# Nanobody replacements against a DUF2750 protein

The surface this nanobody covers, on a DUF2750 domain-containing protein from Gammaproteobacteria, combines an acidic loop, neighbouring strands and a partly hydrophobic helical patch. All structures and binding outcomes here are computed predictions, unconfirmed by measurement.

Target sequence: MLQDSATSQANYERFISRVLESGEVWGIQHEDGTWATSESNEYEDTVVYLFWSDKAYAQRQCKEEWNNSEPSKILLDSFIDNWLKGMHEDGHLVGPNWDAQLFGKEIEPIEIAEQLTNIHS

Starting nanobody: EVQLVESGGGLVQPGGSLRLSCAASGFTFDDYIMSWVRQAPGKGLEWIGRILTNGKTLYNPSLKSLVTISRDNSKNTLYLQMNSLRAEDTATYYCARDHLLRPGLFDIWGQGTTVTVSS

A model of the two together, with the target as the first chain:
Amino acid sequence: MLQDSATSQANYERFISRVLESGEVWGIQHEDGTWATSESNEYEDTVVYLFWSDKAYAQRQCKEEWNNSEPSKILLDSFIDNWLKGMHEDGHLVGPNWDAQLFGKEIEPIEIAEQLTNIHS
Amino acid sequence: EVQLVESGGGLVQPGGSLRLSCAASGFTFDDYIMSWVRQAPGKGLEWIGRILTNGKTLYNPSLKSLVTISRDNSKNTLYLQMNSLRAEDTATYYCARDHLLRPGLFDIWGQGTTVTVSS
Repeated sequence: MLQDSATSQANYERFISRVLESGEVWGIQHEDGTWATSESNEYEDTVVYLFWSDKAYAQRQCKEEWNNSEPSKILLDSFIDNWLKGMHEDGHLVGPNWDAQLFGKEIEPIEIAEQLTNIHS
Repeated sequence: EVQLVESGGGLVQPGGSLRLSCAASGFTFDDYIMSWVRQAPGKGLEWIGRILTNGKTLYNPSLKSLVTISRDNSKNTLYLQMNSLRAEDTATYYCARDHLLRPGLFDIWGQGTTVTVSS
């Protein structure tokens, strides 16, 4: 279903531009150290790792089931060199700047890496 | 080169205390969750606990009253404080780096330091 696809695309573009500006990426880390994920809506048996461009975006998700979880910062160089690489090797997808209902685009890690390094250079 | 080097092991009497250290090098220590794991002679590996990047700790429930994990990011050092030691705490103690995506999987290990609890 193509609900609000323009908003999802805008959120993705904002993720790229703001991460390039700040040098920071935000995930949500649970009390046990694991990271916020979702099951893919597009692919069977596929995990989507969730990240936000701004701490406030991640913080608004830390409610209800995730009330005891916290935003956790990842530096851009580490995100590219370690996180995206690891997610690609493991077959995971990225969910950038998903909204408060956890709706958004599912992006291949290599595509995001290309966006962040092509602009970064 | 990524390395973890434990120290502080040795002989201690029952009821005694020890603090183990783990010096990390070759990676950005601040970015990683770190764990302590031990192996008693002839036994399997037993996870002791982990310390998150923000300093929060999670412990094996059976060991929680005996141990405290801490870190000093300015010194790239992980610590394990053990109190009220018993003979069954005799083991080789390892520090380990948790995998970024999958805490609980360990991608780098130290060589270990041996603790012997005996009269």

Numbering is sequential along each chain. Every trial makes replacements in the incumbent, the best binder so far; the residues they contact belong to the target.

## Trial 1: I33N/R50K

Binder I33 in CDR1 rests against target G33, and R50 in CDR2 hydrogen-bonds to the backbone of target D32. Following these replacements, the target is predicted to be bound better, and the variant becomes the incumbent.

K50 keeps the backbone bond, while N33 hydrogen-bonds to target Q29 and the G33 backbone. An amide probably suits this polar edge better than a hydrocarbon.

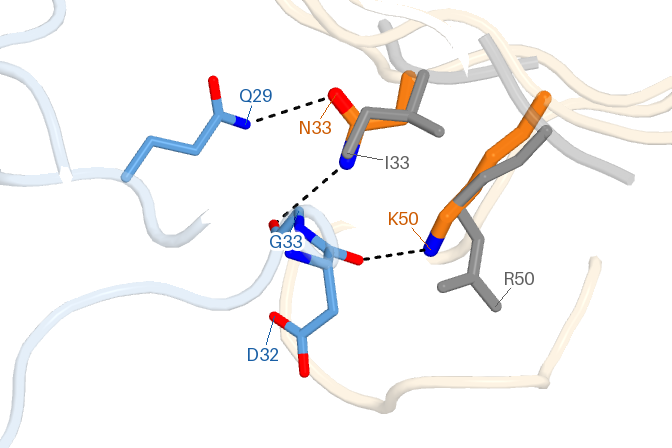
I33N/R50K beside target Q29, D32 and G33, with old side chains gray, new ones orange and target residues blue. In every panel, a dashed line is a polar contact in that particular model; the description keeps to bonds found in a majority of the models.

## Trial 2: N33D/K50R/L105R

N33 and K50 make the bonds just described; L105 in CDR3 has no lasting contact. Set against the incumbent, the variant shows far inferior predicted binding.

It cannot be placed reliably on the target. Aspartate lacks asparagine's hydrogen-bond donor, which may matter, but the replacements cannot be separated.

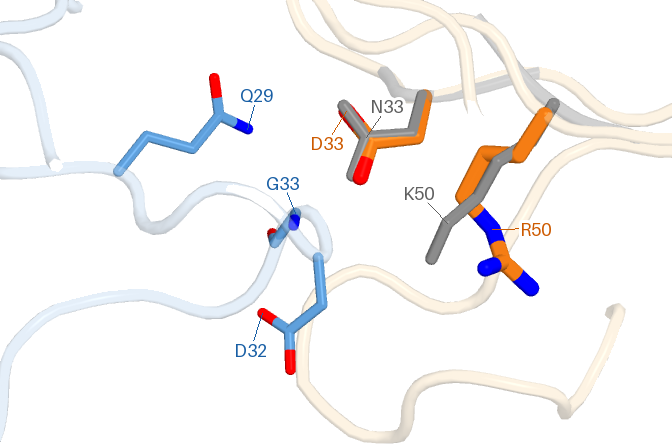
N33D/K50R laid onto the earlier pose, near target Q29, D32 and G33.

## Trial 3: D31V/L58V/L100M

D31 in CDR1 hydrogen-bonds to target S78, L58 in CDR2 touches D32, and L100 in CDR3 lies against N82 and W83. The predicted effect is a much looser hold.

No dependable pose emerges. Losing the polar group or reshaping either leucine could be responsible.

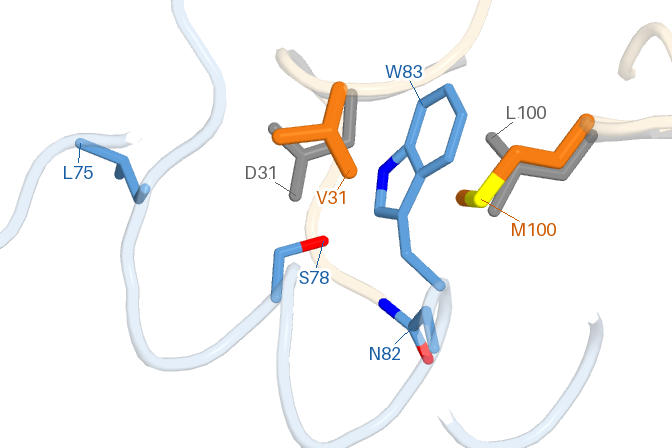
L100M and D31V near target L75, S78, N82 and W83.

## Trial 4: D31N/L58D/R102K

D31 and L58 meet target S78 and D32, while R102 in CDR3 forms a salt bridge with D90. After these replacements, the target is expected to be bound less well.

K102 keeps the bridge, but N31 only grazes target K73 to L75 and S78, and D58 makes no lasting contact. The lost hydrogen bond may contribute, as may an acid facing the acidic loop.

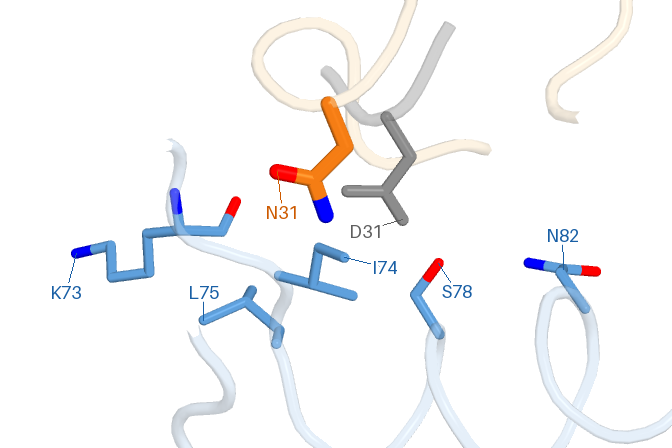
D31N near target K73, I74, L75, S78 and N82.

## Trial 5: T53Q

T53 in CDR2 hydrogen-bonds to target Q29 and S72. Compared with the incumbent, the variant is about equal in predicted binding and is not kept.

Q53 lies against target Q29 and W35 and bonds to the K73 backbone, apparently an even exchange.

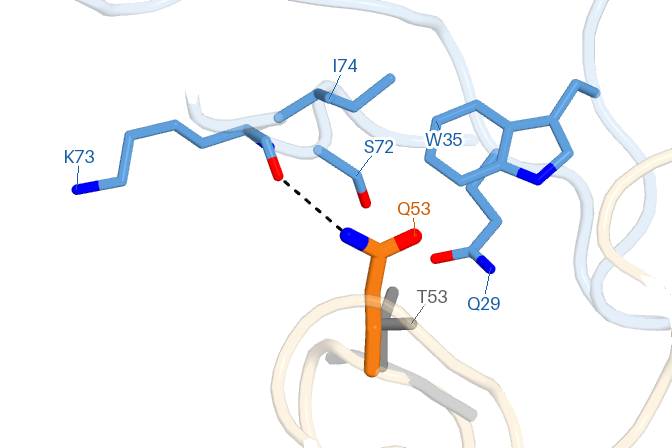
T53Q among target Q29, W35, S72 and K73.

## Trial 6: L58Y/L100F

L58 touches target D32, and L100 touches N82 and W83. With both made aromatic, the modelled hold is far looser.

The binder's placement becomes uncertain. One or both rings may be too bulky.

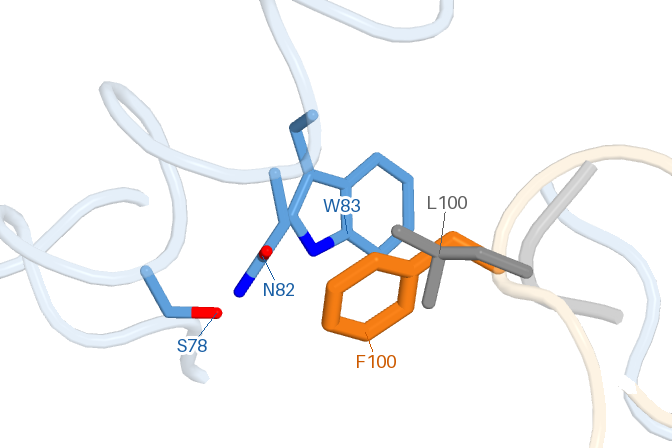
L100F beside target S78, N82 and W83.

## Trial 7: L52V/L100I/L101I

L52 in CDR2 meets target Q29 and G33. In CDR3, L100 meets N82 and W83, and L101 covers Y49, W83, G86 and M87. Following the replacements, the target is predicted to be bound far worse.

No convincing complex results. All three side chains stay hydrophobic but now branch nearer the backbone, suggesting that shape matters.

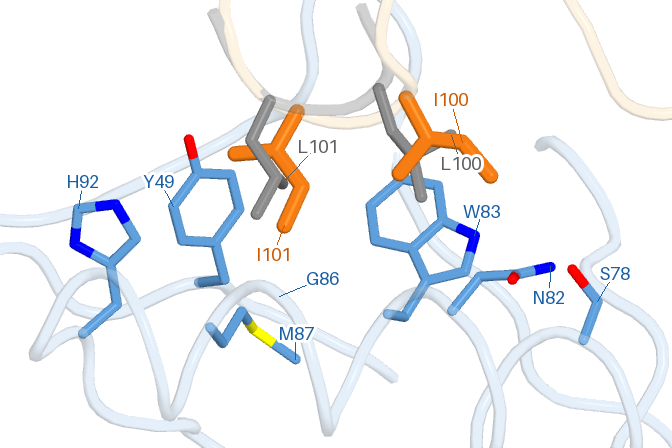
L101I and L100I near target Y49, N82, W83, G86 and M87.

## Trial 8: P103D

P103 in CDR3 rests on target T34. The variant's computed binding is indistinguishable from the incumbent's, so proline stays.

D103 still touches T34 but sits near the like charge of target D32. The contacts do not explain why this is tolerated.

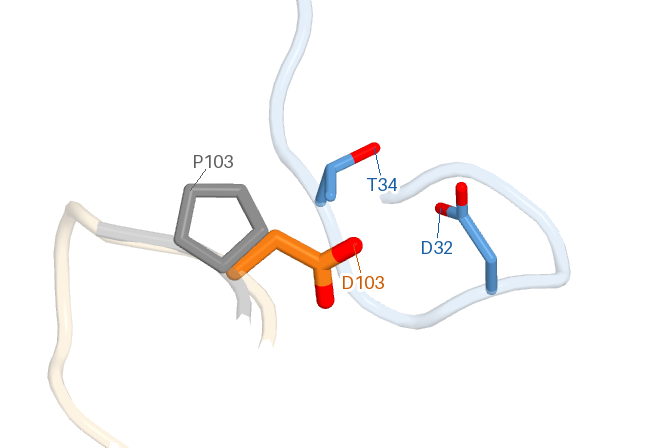
P103D beside target D32 and T34.

## Trial 9: N33G/N54T/L58Y

N33 bonds to target Q29 and G33, N54 in CDR2 brushes Q29 and E70, and L58 touches D32. The expected effect is a far looser hold.

The pose is unresolved. Glycine removes the bonding amide, and Y58 also appears in trial 6, so both are suspects.

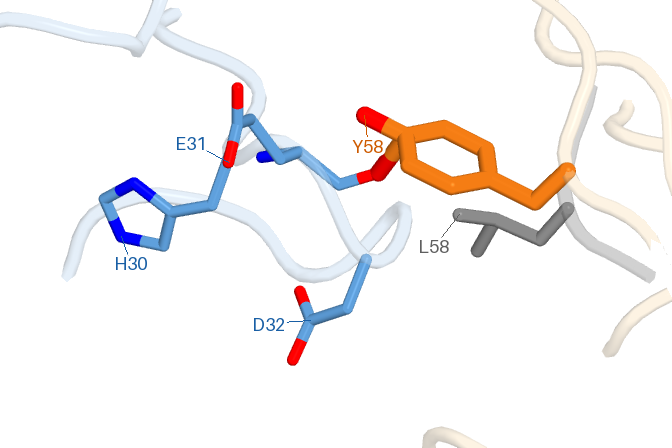
L58Y beside target H30, E31 and D32.

## Trial 10: R102K

R102 pairs with target D90. With lysine there, the target is predicted to be bound about as well, and the incumbent stands.

K102 preserves the salt bridge, pointing to D31N, L58D or both as the cause in trial 4.

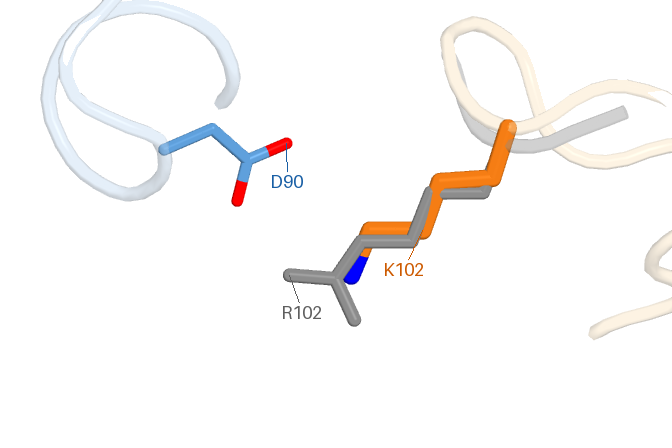
R102K opposite target D90.

## Trial 11: L100N/L101F/R102Y

The leucines cover the patch around target W83, and R102 pairs with D90. Against the incumbent, modelled binding is about equal, and the variant is set aside.

The pose, however, changes. N100 touches target W35 and bonds to K73 and W83, while F101 moves to N82. Y102 takes over the hydrophobic patch, bonding to N82, D90 and H92. This rearrangement probably compensates for the lost contacts, and says little about each replacement in the earlier pose.

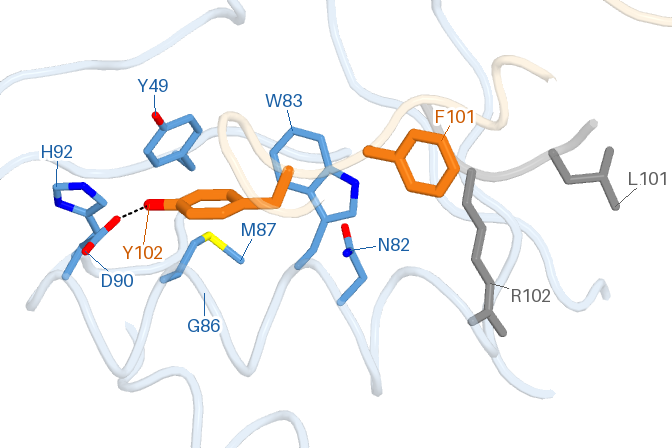
R102Y and L101F near target Y49, N82, W83, D90 and H92, with the old binder laid onto the new pose.

## Trial 12: R102Y

Here only R102, the salt-bridge partner of target D90, is replaced. The predicted hold is tighter, making this the incumbent.

Y102 hydrogen-bonds to target D90 and H92. The binder's L100 backbone gains a bond to W35, and P103 gains contact with G33 and W35. Together these plausibly outweigh the lost charge pair.

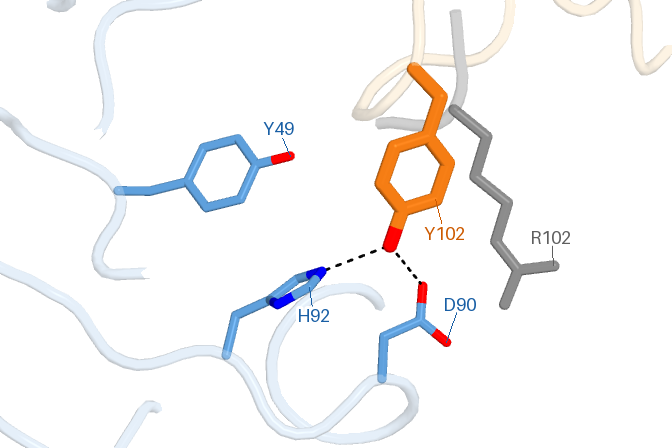
R102Y beside target Y49, D90 and H92.

## Trial 13: Y32K/L101F/Y102R

Y32 in CDR1 scarcely reaches target N82, L101 covers the W83 patch, and Y102 bonds to D90 and H92. Following these replacements, the target is predicted to be bound better, and all three carry forward.

K32 hydrogen-bonds to target S78 and N82 and lies along N82 and W83. F101 extends leucine's coverage to H92, and R102 restores the salt bridge. Binder T28 and D31 gain contacts while L100 and P103 lose some. Closer CDR1 engagement and a broader hydrophobic contact may both help.

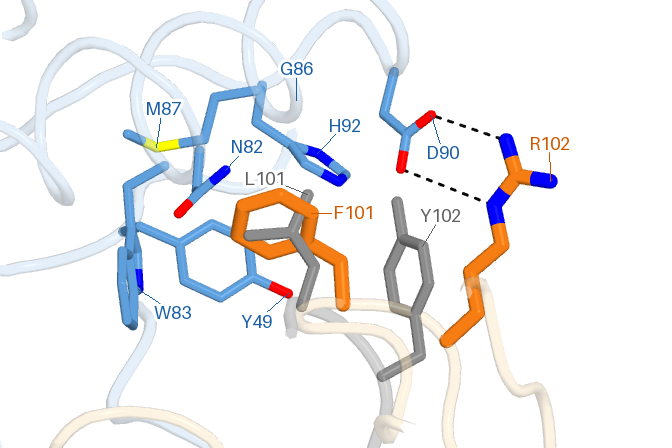
L101F/Y102R against target Y49, W83, M87, D90 and H92.

## Trial 14: L52R/K56N/L100Y

L52 now rests on target D32 and G33, K56 in CDR2 engages both the charge and backbone of E31, and L100 touches N82 and W83. Beside the new incumbent, the variant's predicted binding is far inferior.

With no reliable pose, a lost salt bridge and crowding by larger side chains remain only possible causes.

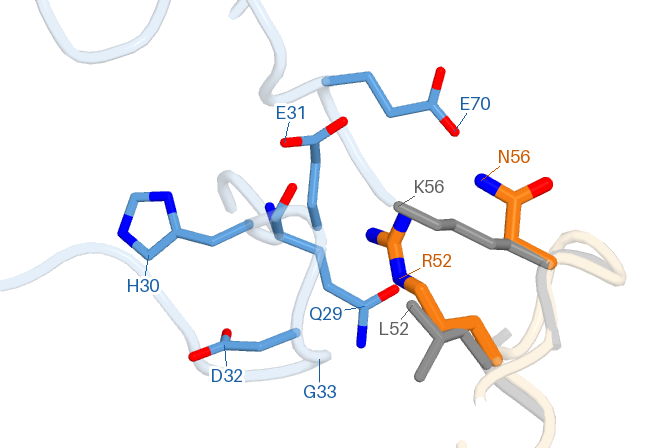
L52R/K56N laid onto the earlier pose, near target E31, D32, G33 and E70.

## Trial 15: N33I/T53Q/R102Y

N33 bonds to target Q29 and G33, T53 to Q29 and S72, and R102 pairs with D90. The computed hold becomes much looser.

I33 merely touches G33, Q53 bonds to Q29 and touches W35, and Y102 bonds only to D90. Binder K32 also loses target N82, and D31 loses W83. Since T53Q and R102Y did no harm singly in earlier incumbents, N33I is the likeliest cause.

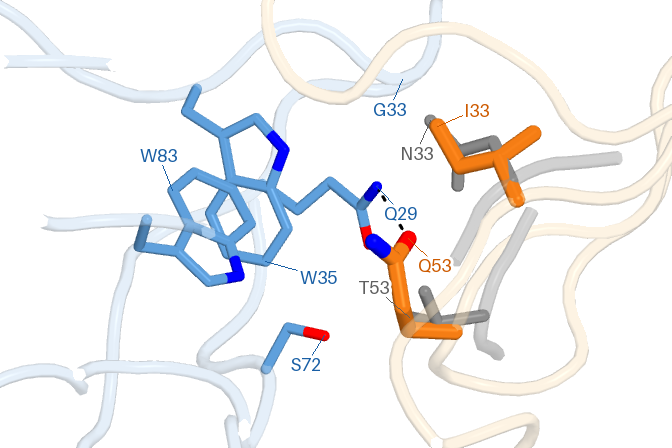
T53Q and N33I near target Q29, G33, W35 and S72.

## Trial 16: F101L

F101 spans target Y49, W83, G86, M87 and H92. With leucine restored, the target is expected to be bound far worse.

L101 misses H92, and binder D31 loses target I74, L75 and W83. The ring seems both to fill the patch and to help seat CDR1.

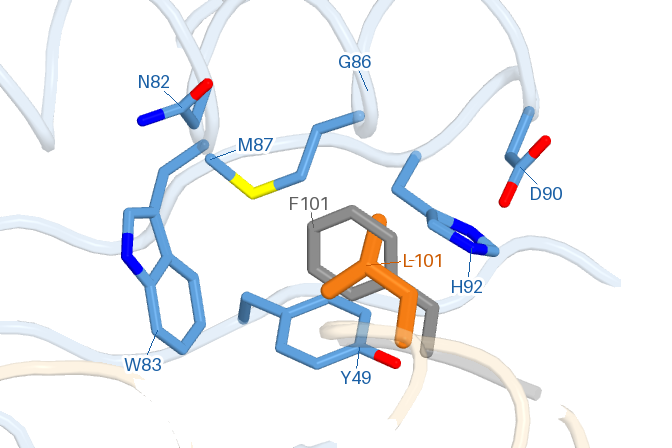
F101L against target Y49, W83, G86, M87 and H92.

## Trial 17: D31G/F101L/R102Y

D31 touches target I74 and W83 and bonds to S78 and the L75 backbone; F101 fills the hydrophobic patch, and R102 pairs with D90. Relative to the incumbent, modelled binding is far inferior.

No trustworthy placement is found. F101L alone is already costly, and removing the D31 side chain may compound it.

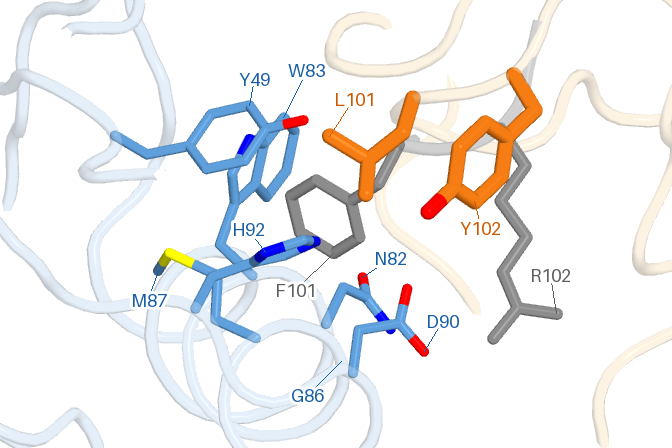
F101L/R102Y laid onto the earlier pose, near target Y49, W83, D90 and H92.

## Trial 18: N33I

N33 hydrogen-bonds to target Q29 and the G33 backbone. This single replacement leaves the predicted hold far looser.

I33 touches G33 but makes neither bond, and binder K32 loses target W83. This supports the amide as the main gain in trial 1.

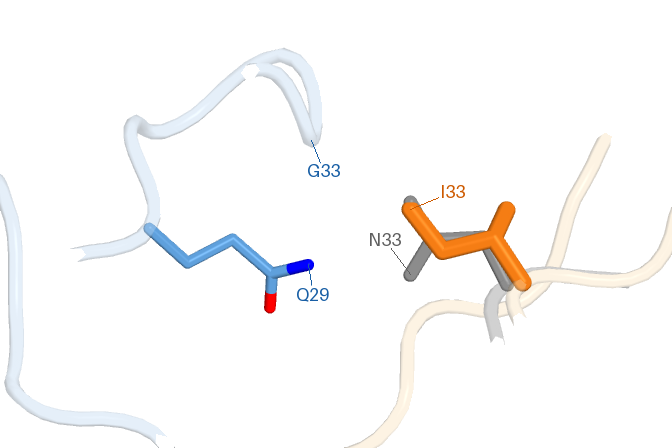
N33I beside target Q29 and G33.

## Trial 19: K32Y

K32 bonds to target S78 and N82 and touches W83. Following K32Y, the target is predicted to be bound worse, and lysine stays.

Y32 only skims N82. CDR3 gains contacts, but binder T28 loses target S78, and D31 loses I74 and L75. Flexible lysine probably lets CDR1 settle closer than a rigid ring does.

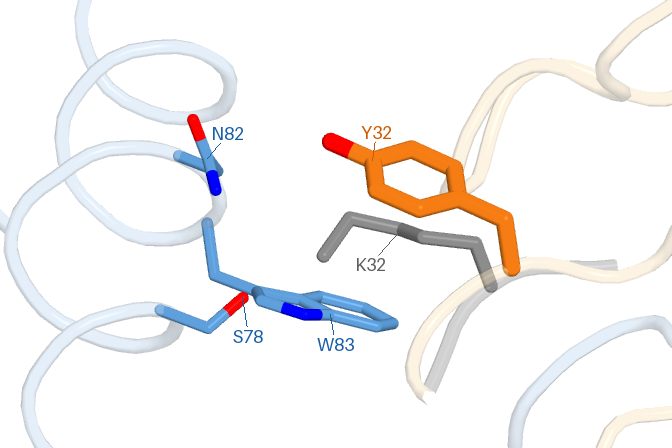
K32Y beside target S78, N82 and W83.

## What this target wants from a binder

The best design overall comes from trial 13. It differs from the start by Y32K/I33N/R50K/L101F and has far better predicted binding.

Final sequence: EVQLVESGGGLVQPGGSLRLSCAASGFTFDDKNMSWVRQAPGKGLEWIGKILTNGKTLYNPSLKSLVTISRDNSKNTLYLQMNSLRAEDTATYYCARDHLFRPGLFDIWGQGTTVTVSS

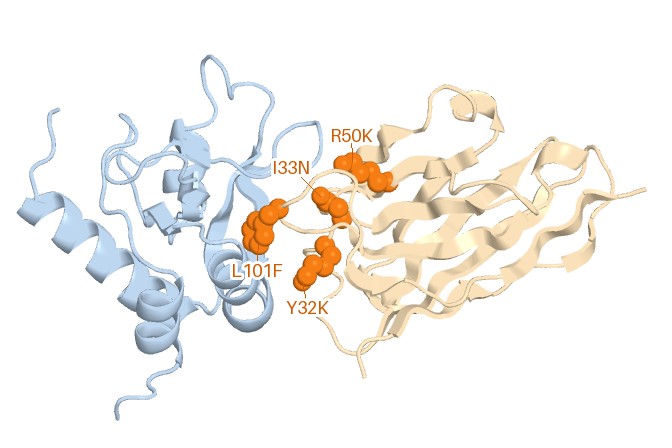
The final complex, with the target pale blue, the binder pale orange and side chains that differ from the start as orange spheres.

The predictions most clearly favor an aromatic ring at binder position 101, covering target Y49, W83, G86, M87 and H92, and an amide at 33, bonding to Q29 and G33. Lysine at 32, reaching target S78 and N82, adds a smaller benefit. Position 102 suits a partner for target D90: arginine and lysine are comparable, and tyrosine does better in the one background where it is tried alone.

Less directly, the predictions favor keeping binder D31, a positive K56 facing the acidic loop, and leucines at 52, 58 and 100. These, like position 50, are only ever changed in combination. Positions 53 and 103 show some tolerance. The predictions argue against returning to I33, L101 or Y32, and against combinations that enlarge or rebranch the interface leucines.